A leucine at the end of a helix, just where the chain opens into a loop, marks this site on a Lachnospiraceae protein containing the C-terminal domain of the sporulation initiation factor Spo0A. The design facing it is an 88-residue minibinder.

Target sequence: MENLSQLIHRLGINATYRGYHYLYRAVLLALSDEDYLLSITKKMYLDIAAYYGIPVSNVERNLRTVITICWERGNREFLTEIASYPLTFRPSAGEFIDILVAYCREHQISE

Starting binder: MKVLKELKKIKGIEVLQSDDKEVLIIFFYPRKNGKKIRIARIVKRKGLFNLVIPSKAAKNKELKKIFKKIAEVLKKYGKYGIYVTKPN

Every structure and outcome here comes from interface predictions, with no affinity measured. Each mutant is made from the current lead and compared with it, and replacements are always in the binder.

## Position 20

What comes of glutamate in place of Asp20, a loop residue that grazes the target's Ile40 and Gly94? Predicted binding is essentially unchanged, and the replacement is not kept. The longer side chain hydrogen-bonds to the Gly94 backbone, but binder Asp19 and Glu22 each lose a hydrogen bond, perhaps cancelling the gain.

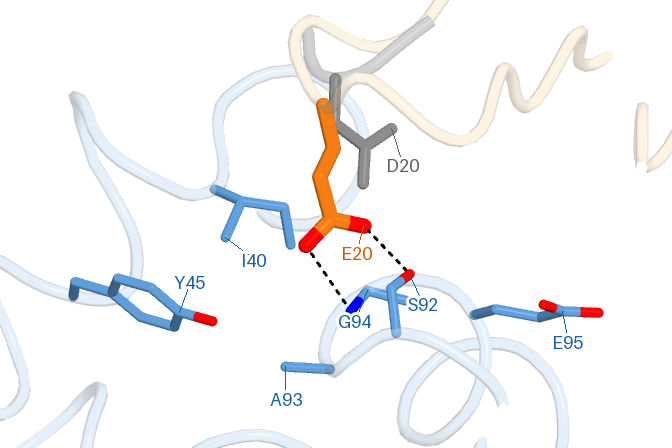
Glutamate (orange) in place of Asp20 (gray), with target residues including Ile40 and Gly94 in blue. Dashes in these pictures mark polar contacts in a single prediction; the text goes by what most predictions agree on, which may be fewer bonds.

## Positions 19, 23 and 87

Asp19 hydrogen-bonds along the target's Ile40 to Lys42 loop, Val23 rests on target Asp98, and Pro87 brushes target His107. How do glutamate, histidine and glutamine fare in place of these respective loop residues? The mutant scores far below the current lead. Glu19 loses the bond to the Ile40 backbone, and His23 lies against target Glu95. A poorer loop fit is plausible, though no replacement is isolated.

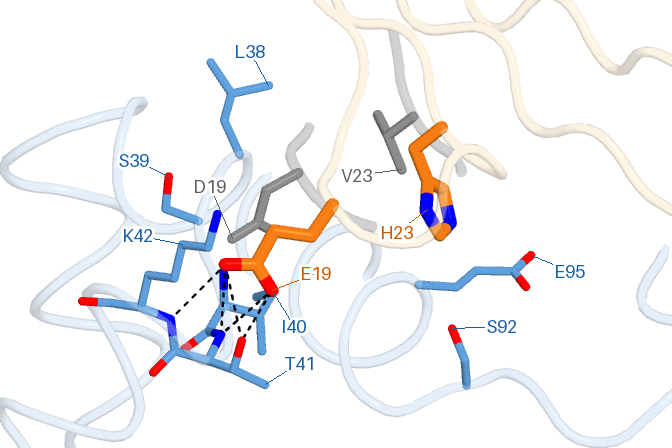
Glutamate in place of Asp19 and histidine in place of Val23, near target Leu38 to Lys42 and Glu95.

## Positions 23 and 38

What about isoleucine in place of Val23, which touches target Asp98, and glutamine in place of Arg38, whose salt bridges link strand 3 to target Glu34 and Asp98? Predicted binding is much weaker. The binder shifts, leaving Ile23 without a steady contact and Gln38 against target Thr88 and Phe89. Removing a positive charge from this acidic patch may release an anchor.

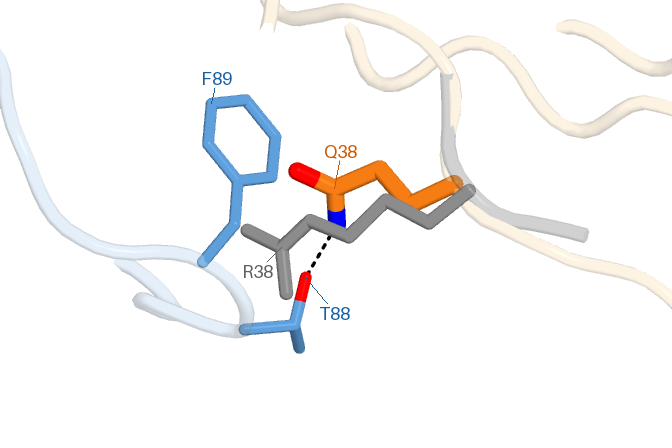
Glutamine in place of Arg38 beside target Thr88 and Phe89, with the old binder overlaid on the new pose.

## Position 27

Phe27, on strand 2, lies against the target's Glu34. What does tyrosine do in its place? It is expected to enhance affinity, and this mutant becomes the current lead. The ring keeps its contact and adds a hydrogen bond to Glu34, suggesting that a polar tip suits this spot.

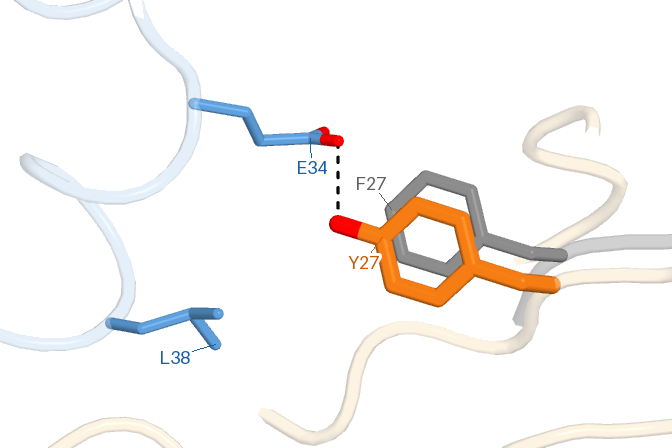
Tyrosine in place of Phe27, with target Glu34 and Leu38.

## Positions 19 and 45

Asp19 grips the target's loop, while Arg45 on strand 3 pairs with target Glu95. What follows from leucine in place of each? The pair is expected to reduce affinity sharply. Leu19 retains the backbone bond to target Leu38 but none of the side-chain hydrogen bonds, and Leu45 hardly reaches Glu95. Either loss of polar contact could be responsible.

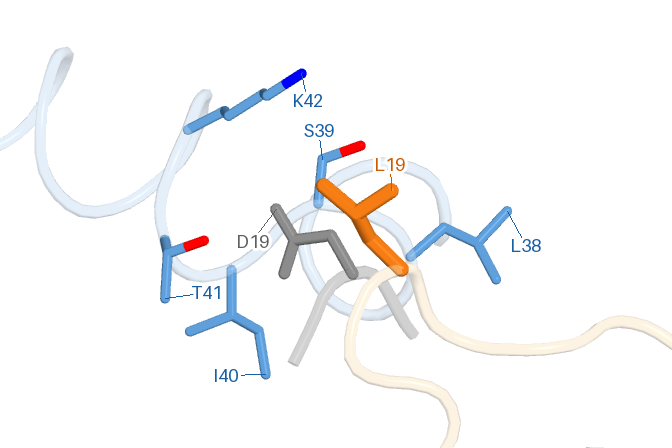
Leucine in place of Asp19, along target Leu38 to Lys42.

## Position 55

How does glutamate behave in place of Ser55, a helix 2 residue hydrogen-bonded to the target's Glu106? Predicted binding is weaker. Glu55 finds no lasting partner, probably because a larger, negatively charged side chain cannot sit as close to another glutamate as serine does.

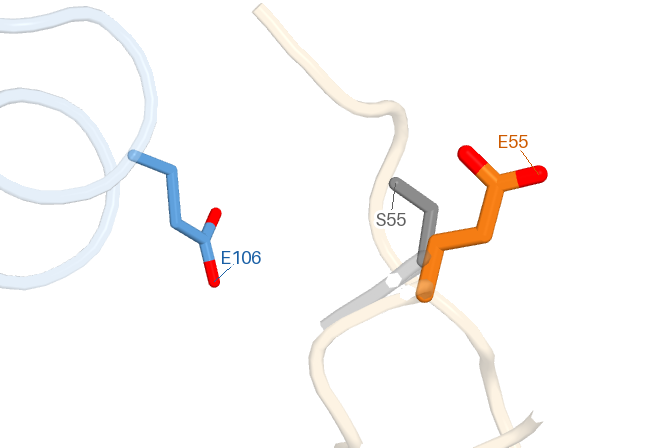
Glutamate in place of Ser55, with target Glu106.

## Positions 45 and 83

Arg45 forms a salt bridge with target Glu95, and Tyr83 on strand 5 covers target Tyr85 and Pro86. What happens with tryptophan in place of Arg45 and lysine in place of Tyr83? This mutant scores far below the current lead. Its placement is too uncertain to read new contacts, but giving up both a charge pair and an aromatic contact is a likely cause.

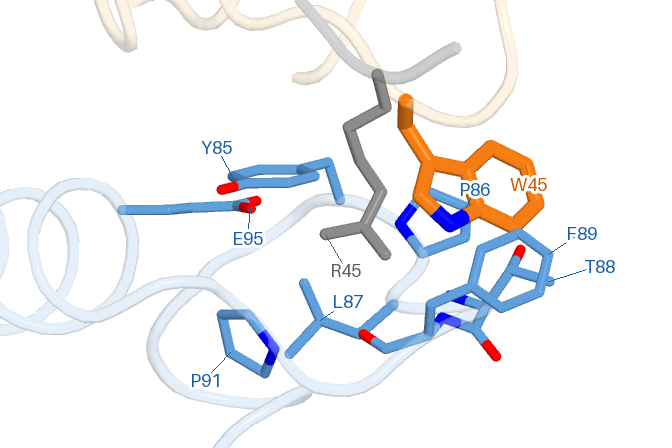
Tryptophan in place of Arg45, overlaid on the earlier pose near target Tyr85, Phe89 and Glu95.

## Position 43

Val43, on strand 3, meets the target's Tyr85 and Glu95. Does phenylalanine in its place matter? The mutant scores about level and is set aside. The ring also reaches target Asp98, but binder Val23 and Arg41 stop packing there, so one contact may simply displace others.

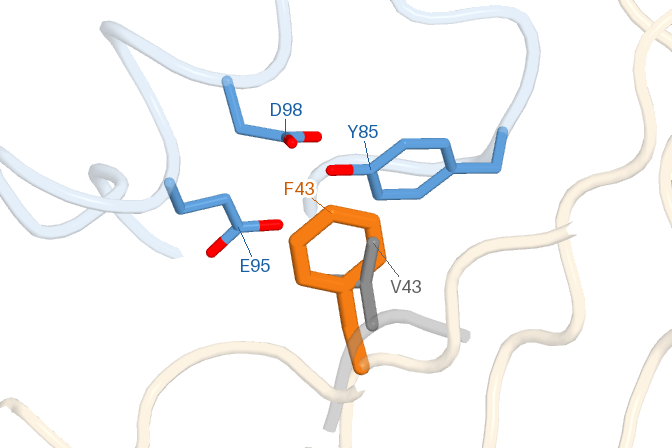
Phenylalanine in place of Val43, with target Tyr85, Glu95 and Asp98.

## Positions 17, 43 and 56

Gln17 on strand 1 skims target Leu38, and Lys56 on helix 2 has no regular target partner. What if phenylalanine in place of Val43 comes with leucine in place of Gln17 and glutamate in place of Lys56? Predicted binding again hardly moves, and the current lead stays. Phe43 reaches target Asp98 as before, while Leu17 and Glu56 add no contacts.

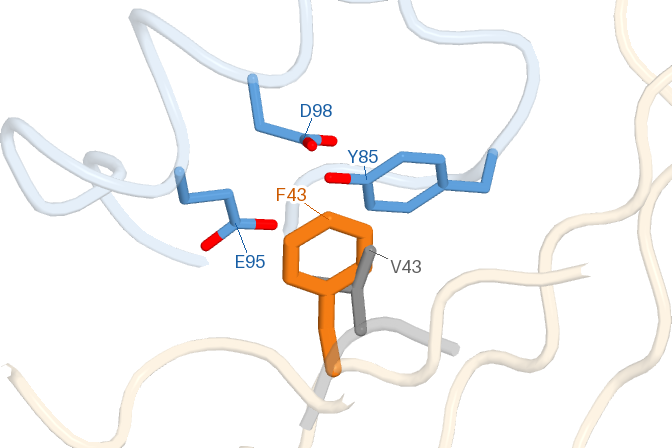
Phenylalanine in place of Val43, facing target Tyr85, Glu95 and Asp98.

## Positions 24, 43 and 51

Neither Leu24 on strand 2 nor Leu51 on strand 4 steadily touches the target. How does aspartate in place of Leu24 fare with phenylalanine in place of both Val43 and Leu51? Predicted binding is stronger, and all three carry forward. Binder Ser18 now hydrogen-bonds to target Leu37, and binder Asp20 to target Ser92 and Gly94. Phe43 alone is neutral, and Asp24 and Phe51 stay off the interface, so one or both may help indirectly by adjusting the binder's shape.

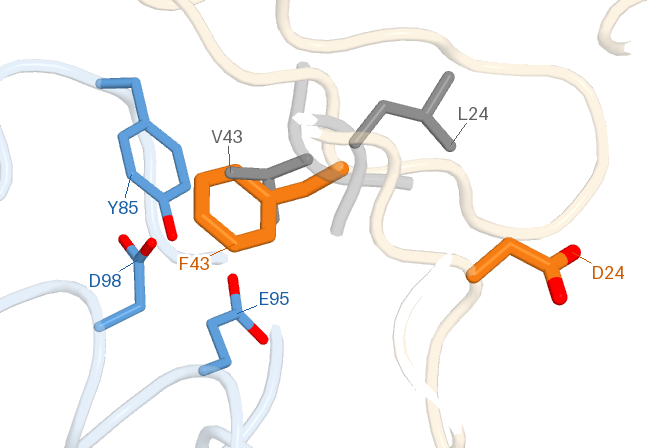
Phenylalanine in place of Val43 and aspartate in place of Leu24, with target Tyr85, Glu95 and Asp98.

## Position 46

What is the effect of arginine in place of Lys46, a loop residue just within reach of target Phe89? Expected affinity is about the same, so lysine stays. Arginine lies more fully against the ring, but that contact apparently adds little.

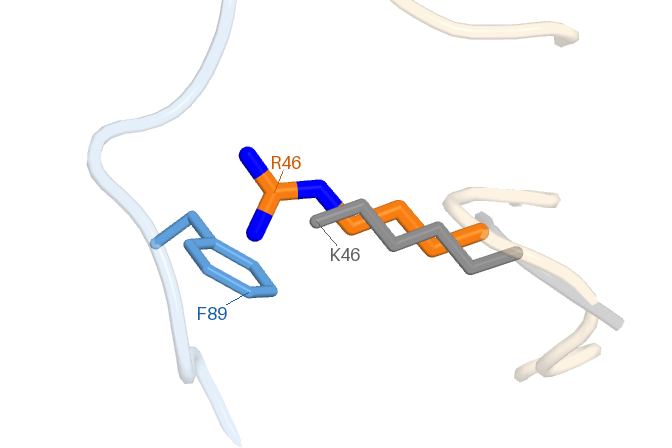
Arginine in place of Lys46, beside target Phe89.

## Position 27 again

In the current lead, Tyr27 rests on target Leu37, Leu38 and Asp98, and its hydrogen bond now goes to Asp98. How does isoleucine do in its place? It is expected to reduce affinity greatly. Ile27 touches only Leu38, and the likely trouble is a shorter side chain that also offers nothing polar to the nearby acids.

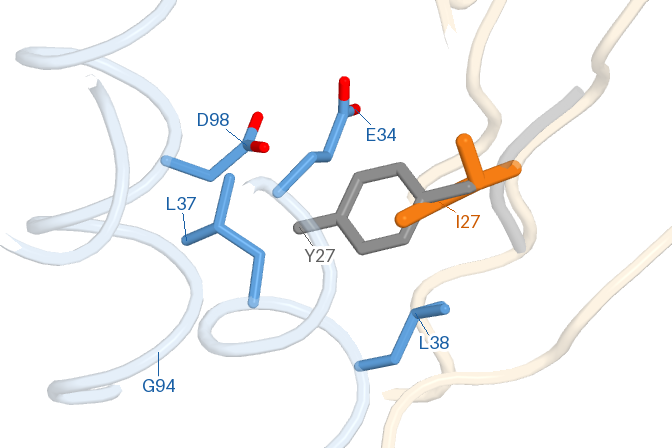
Isoleucine in place of Tyr27, among target Leu37, Leu38 and Asp98.

## Positions 29 and 37

Tyr29 on strand 2 contacts target Glu34 and Leu38, and Ile37 on strand 3 contacts target Glu34 and Arg105. What do phenylalanine in place of Tyr29 and valine in place of Ile37 bring? The mutant roughly ties the current lead and is not kept. Phe29 retains Leu38 and Val37 retains both partners, which may explain why the trimming is tolerated.

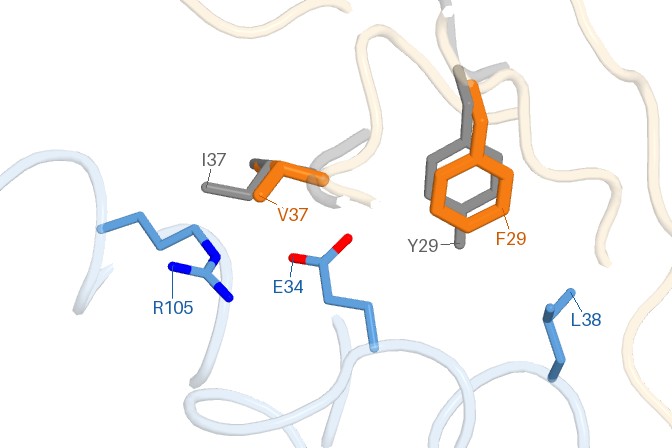
Valine in place of Ile37 and phenylalanine in place of Tyr29, with target Glu34, Leu38 and Arg105.

## Positions 27, 29 and 52

Tyr27 and Tyr29 both touch target Leu38, while Val52 on strand 4 meets target Tyr85. What results from tryptophan, arginine and aspartate in their respective places? Predicted binding is far weaker, and no reliable arrangement of the complex emerges. Crowding at position 27 or new charges at packing positions could contribute, but these cannot be separated.

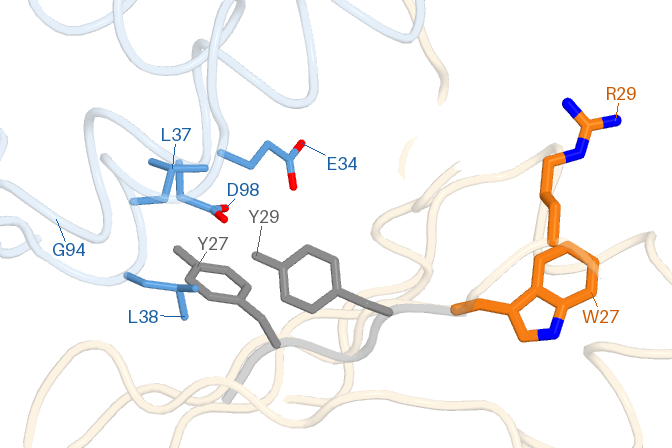
Tryptophan in place of Tyr27 and arginine in place of Tyr29, overlaid on the earlier pose near target Glu34, Leu38 and Asp98.

## Positions 27 and 30

Tyr27 spans the target's Leu37, Leu38 and Asp98, whereas Pro30, further along strand 2, makes no consistent target contact. What about asparagine in place of Tyr27 and valine in place of Pro30? The mutant scores above the current lead and takes over. Asn27 touches only Leu38, but binder Tyr29 gains a hydrogen bond to target Glu34, and binder Val23 meets target Glu95. The contacts do not fully explain the contrast with isoleucine. Asparagine's polarity may help, or removing proline may relax the strand.

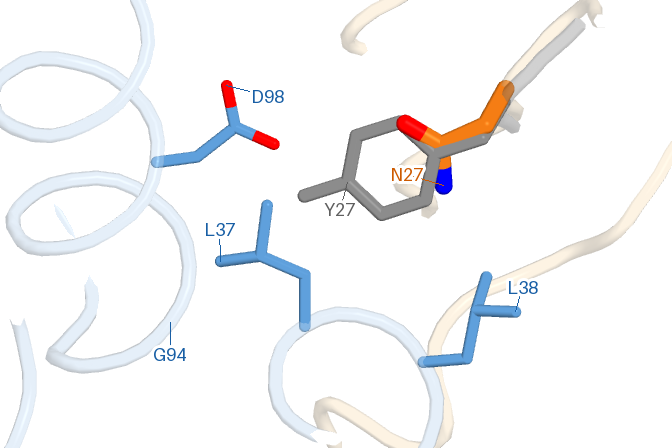
Asparagine in place of Tyr27, with target Leu37, Leu38, Gly94 and Asp98.

## Positions 19, 20 and 88

Asp19 holds the target's loop, Asp20 bonds to target Ser92 and Gly94, and the terminal Asn88 meets target His107 and Gln108. How does tyrosine in place of each aspartate fare with leucine in place of Asn88? Together they are expected to reduce affinity. Tyr19 leaves the loop, Tyr20 trades its bonds for contacts with target Leu37, Ile40 and Gly94, and Leu88 keeps only His107. The added bulk seemingly fails to repay the lost hydrogen bonds.

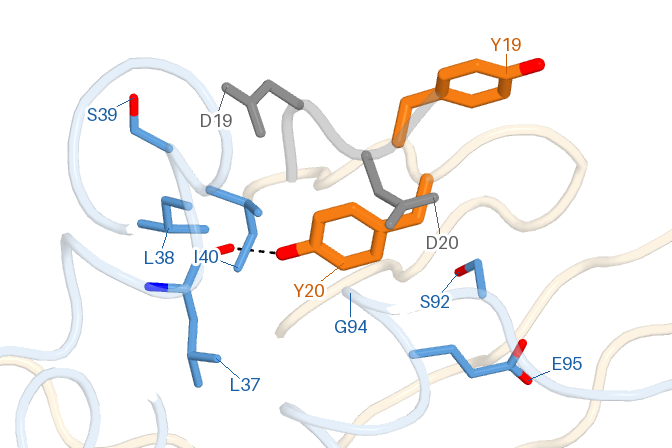
Tyrosine in place of Asp19 and Asp20, near target Leu37 to Ile40, Ser92 and Gly94.

## What the predictions favor

The best design overall is the mutant that introduces Asn27 and Val30, and it also carries Asp24, Phe43 and Phe51. It scores far above the starting binder, with a confidently predicted interface.

Final binder: MKVLKELKKIKGIEVLQSDDKEVDIINFYVRKNGKKIRIARIFKRKGLFNFVIPSKAAKNKELKKIFKKIAEVLKKYGKYGIYVTKPN

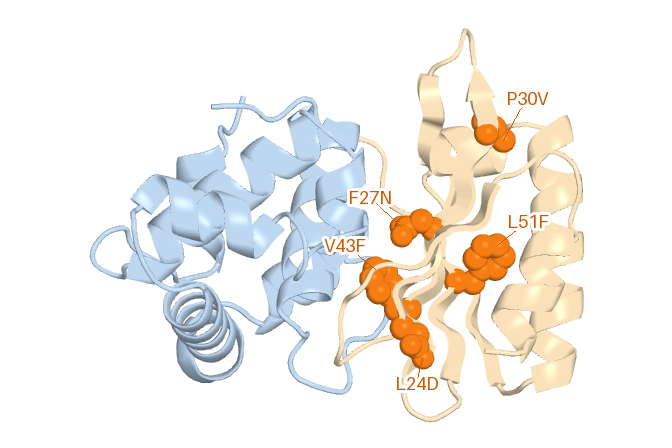
The final complex, with the target pale blue, the binder pale orange and side chains that differ from the start as orange spheres.

The predictions favor short hydrogen-bonding side chains where the binder meets exposed target backbone. Asp19 fits the target's Ile40 to Lys42 loop, supported by Ser18 and Asp20 nearby. Every mutant replacing it scores lower, although each carries other replacements too. Against the target's acidic helix, the favored binder residues are Arg38 and Arg41 for Asp98, Arg45 for Glu95, and the small Ser55 for Glu106.

Nonpolar and aromatic side chains supply much of the modelled packing. Binder Leu16 meets target Leu38, and binder Phe43, Val52 and Tyr83 surround target Tyr85, though phenylalanine at 43 gives no gain alone. Position 27 appears to prefer a side chain with a polar group, either tyrosine or asparagine accompanied by Val30. Binder positions 24, 30 and 51 lie off the interface yet belong to favored combinations.

The predictions argue against isoleucine at 27 and glutamate at 55, each tested alone. They also disfavor combinations that remove Asp19, Arg38 or Arg45, or that put a charge at 52 or 83, beside the target's Tyr85.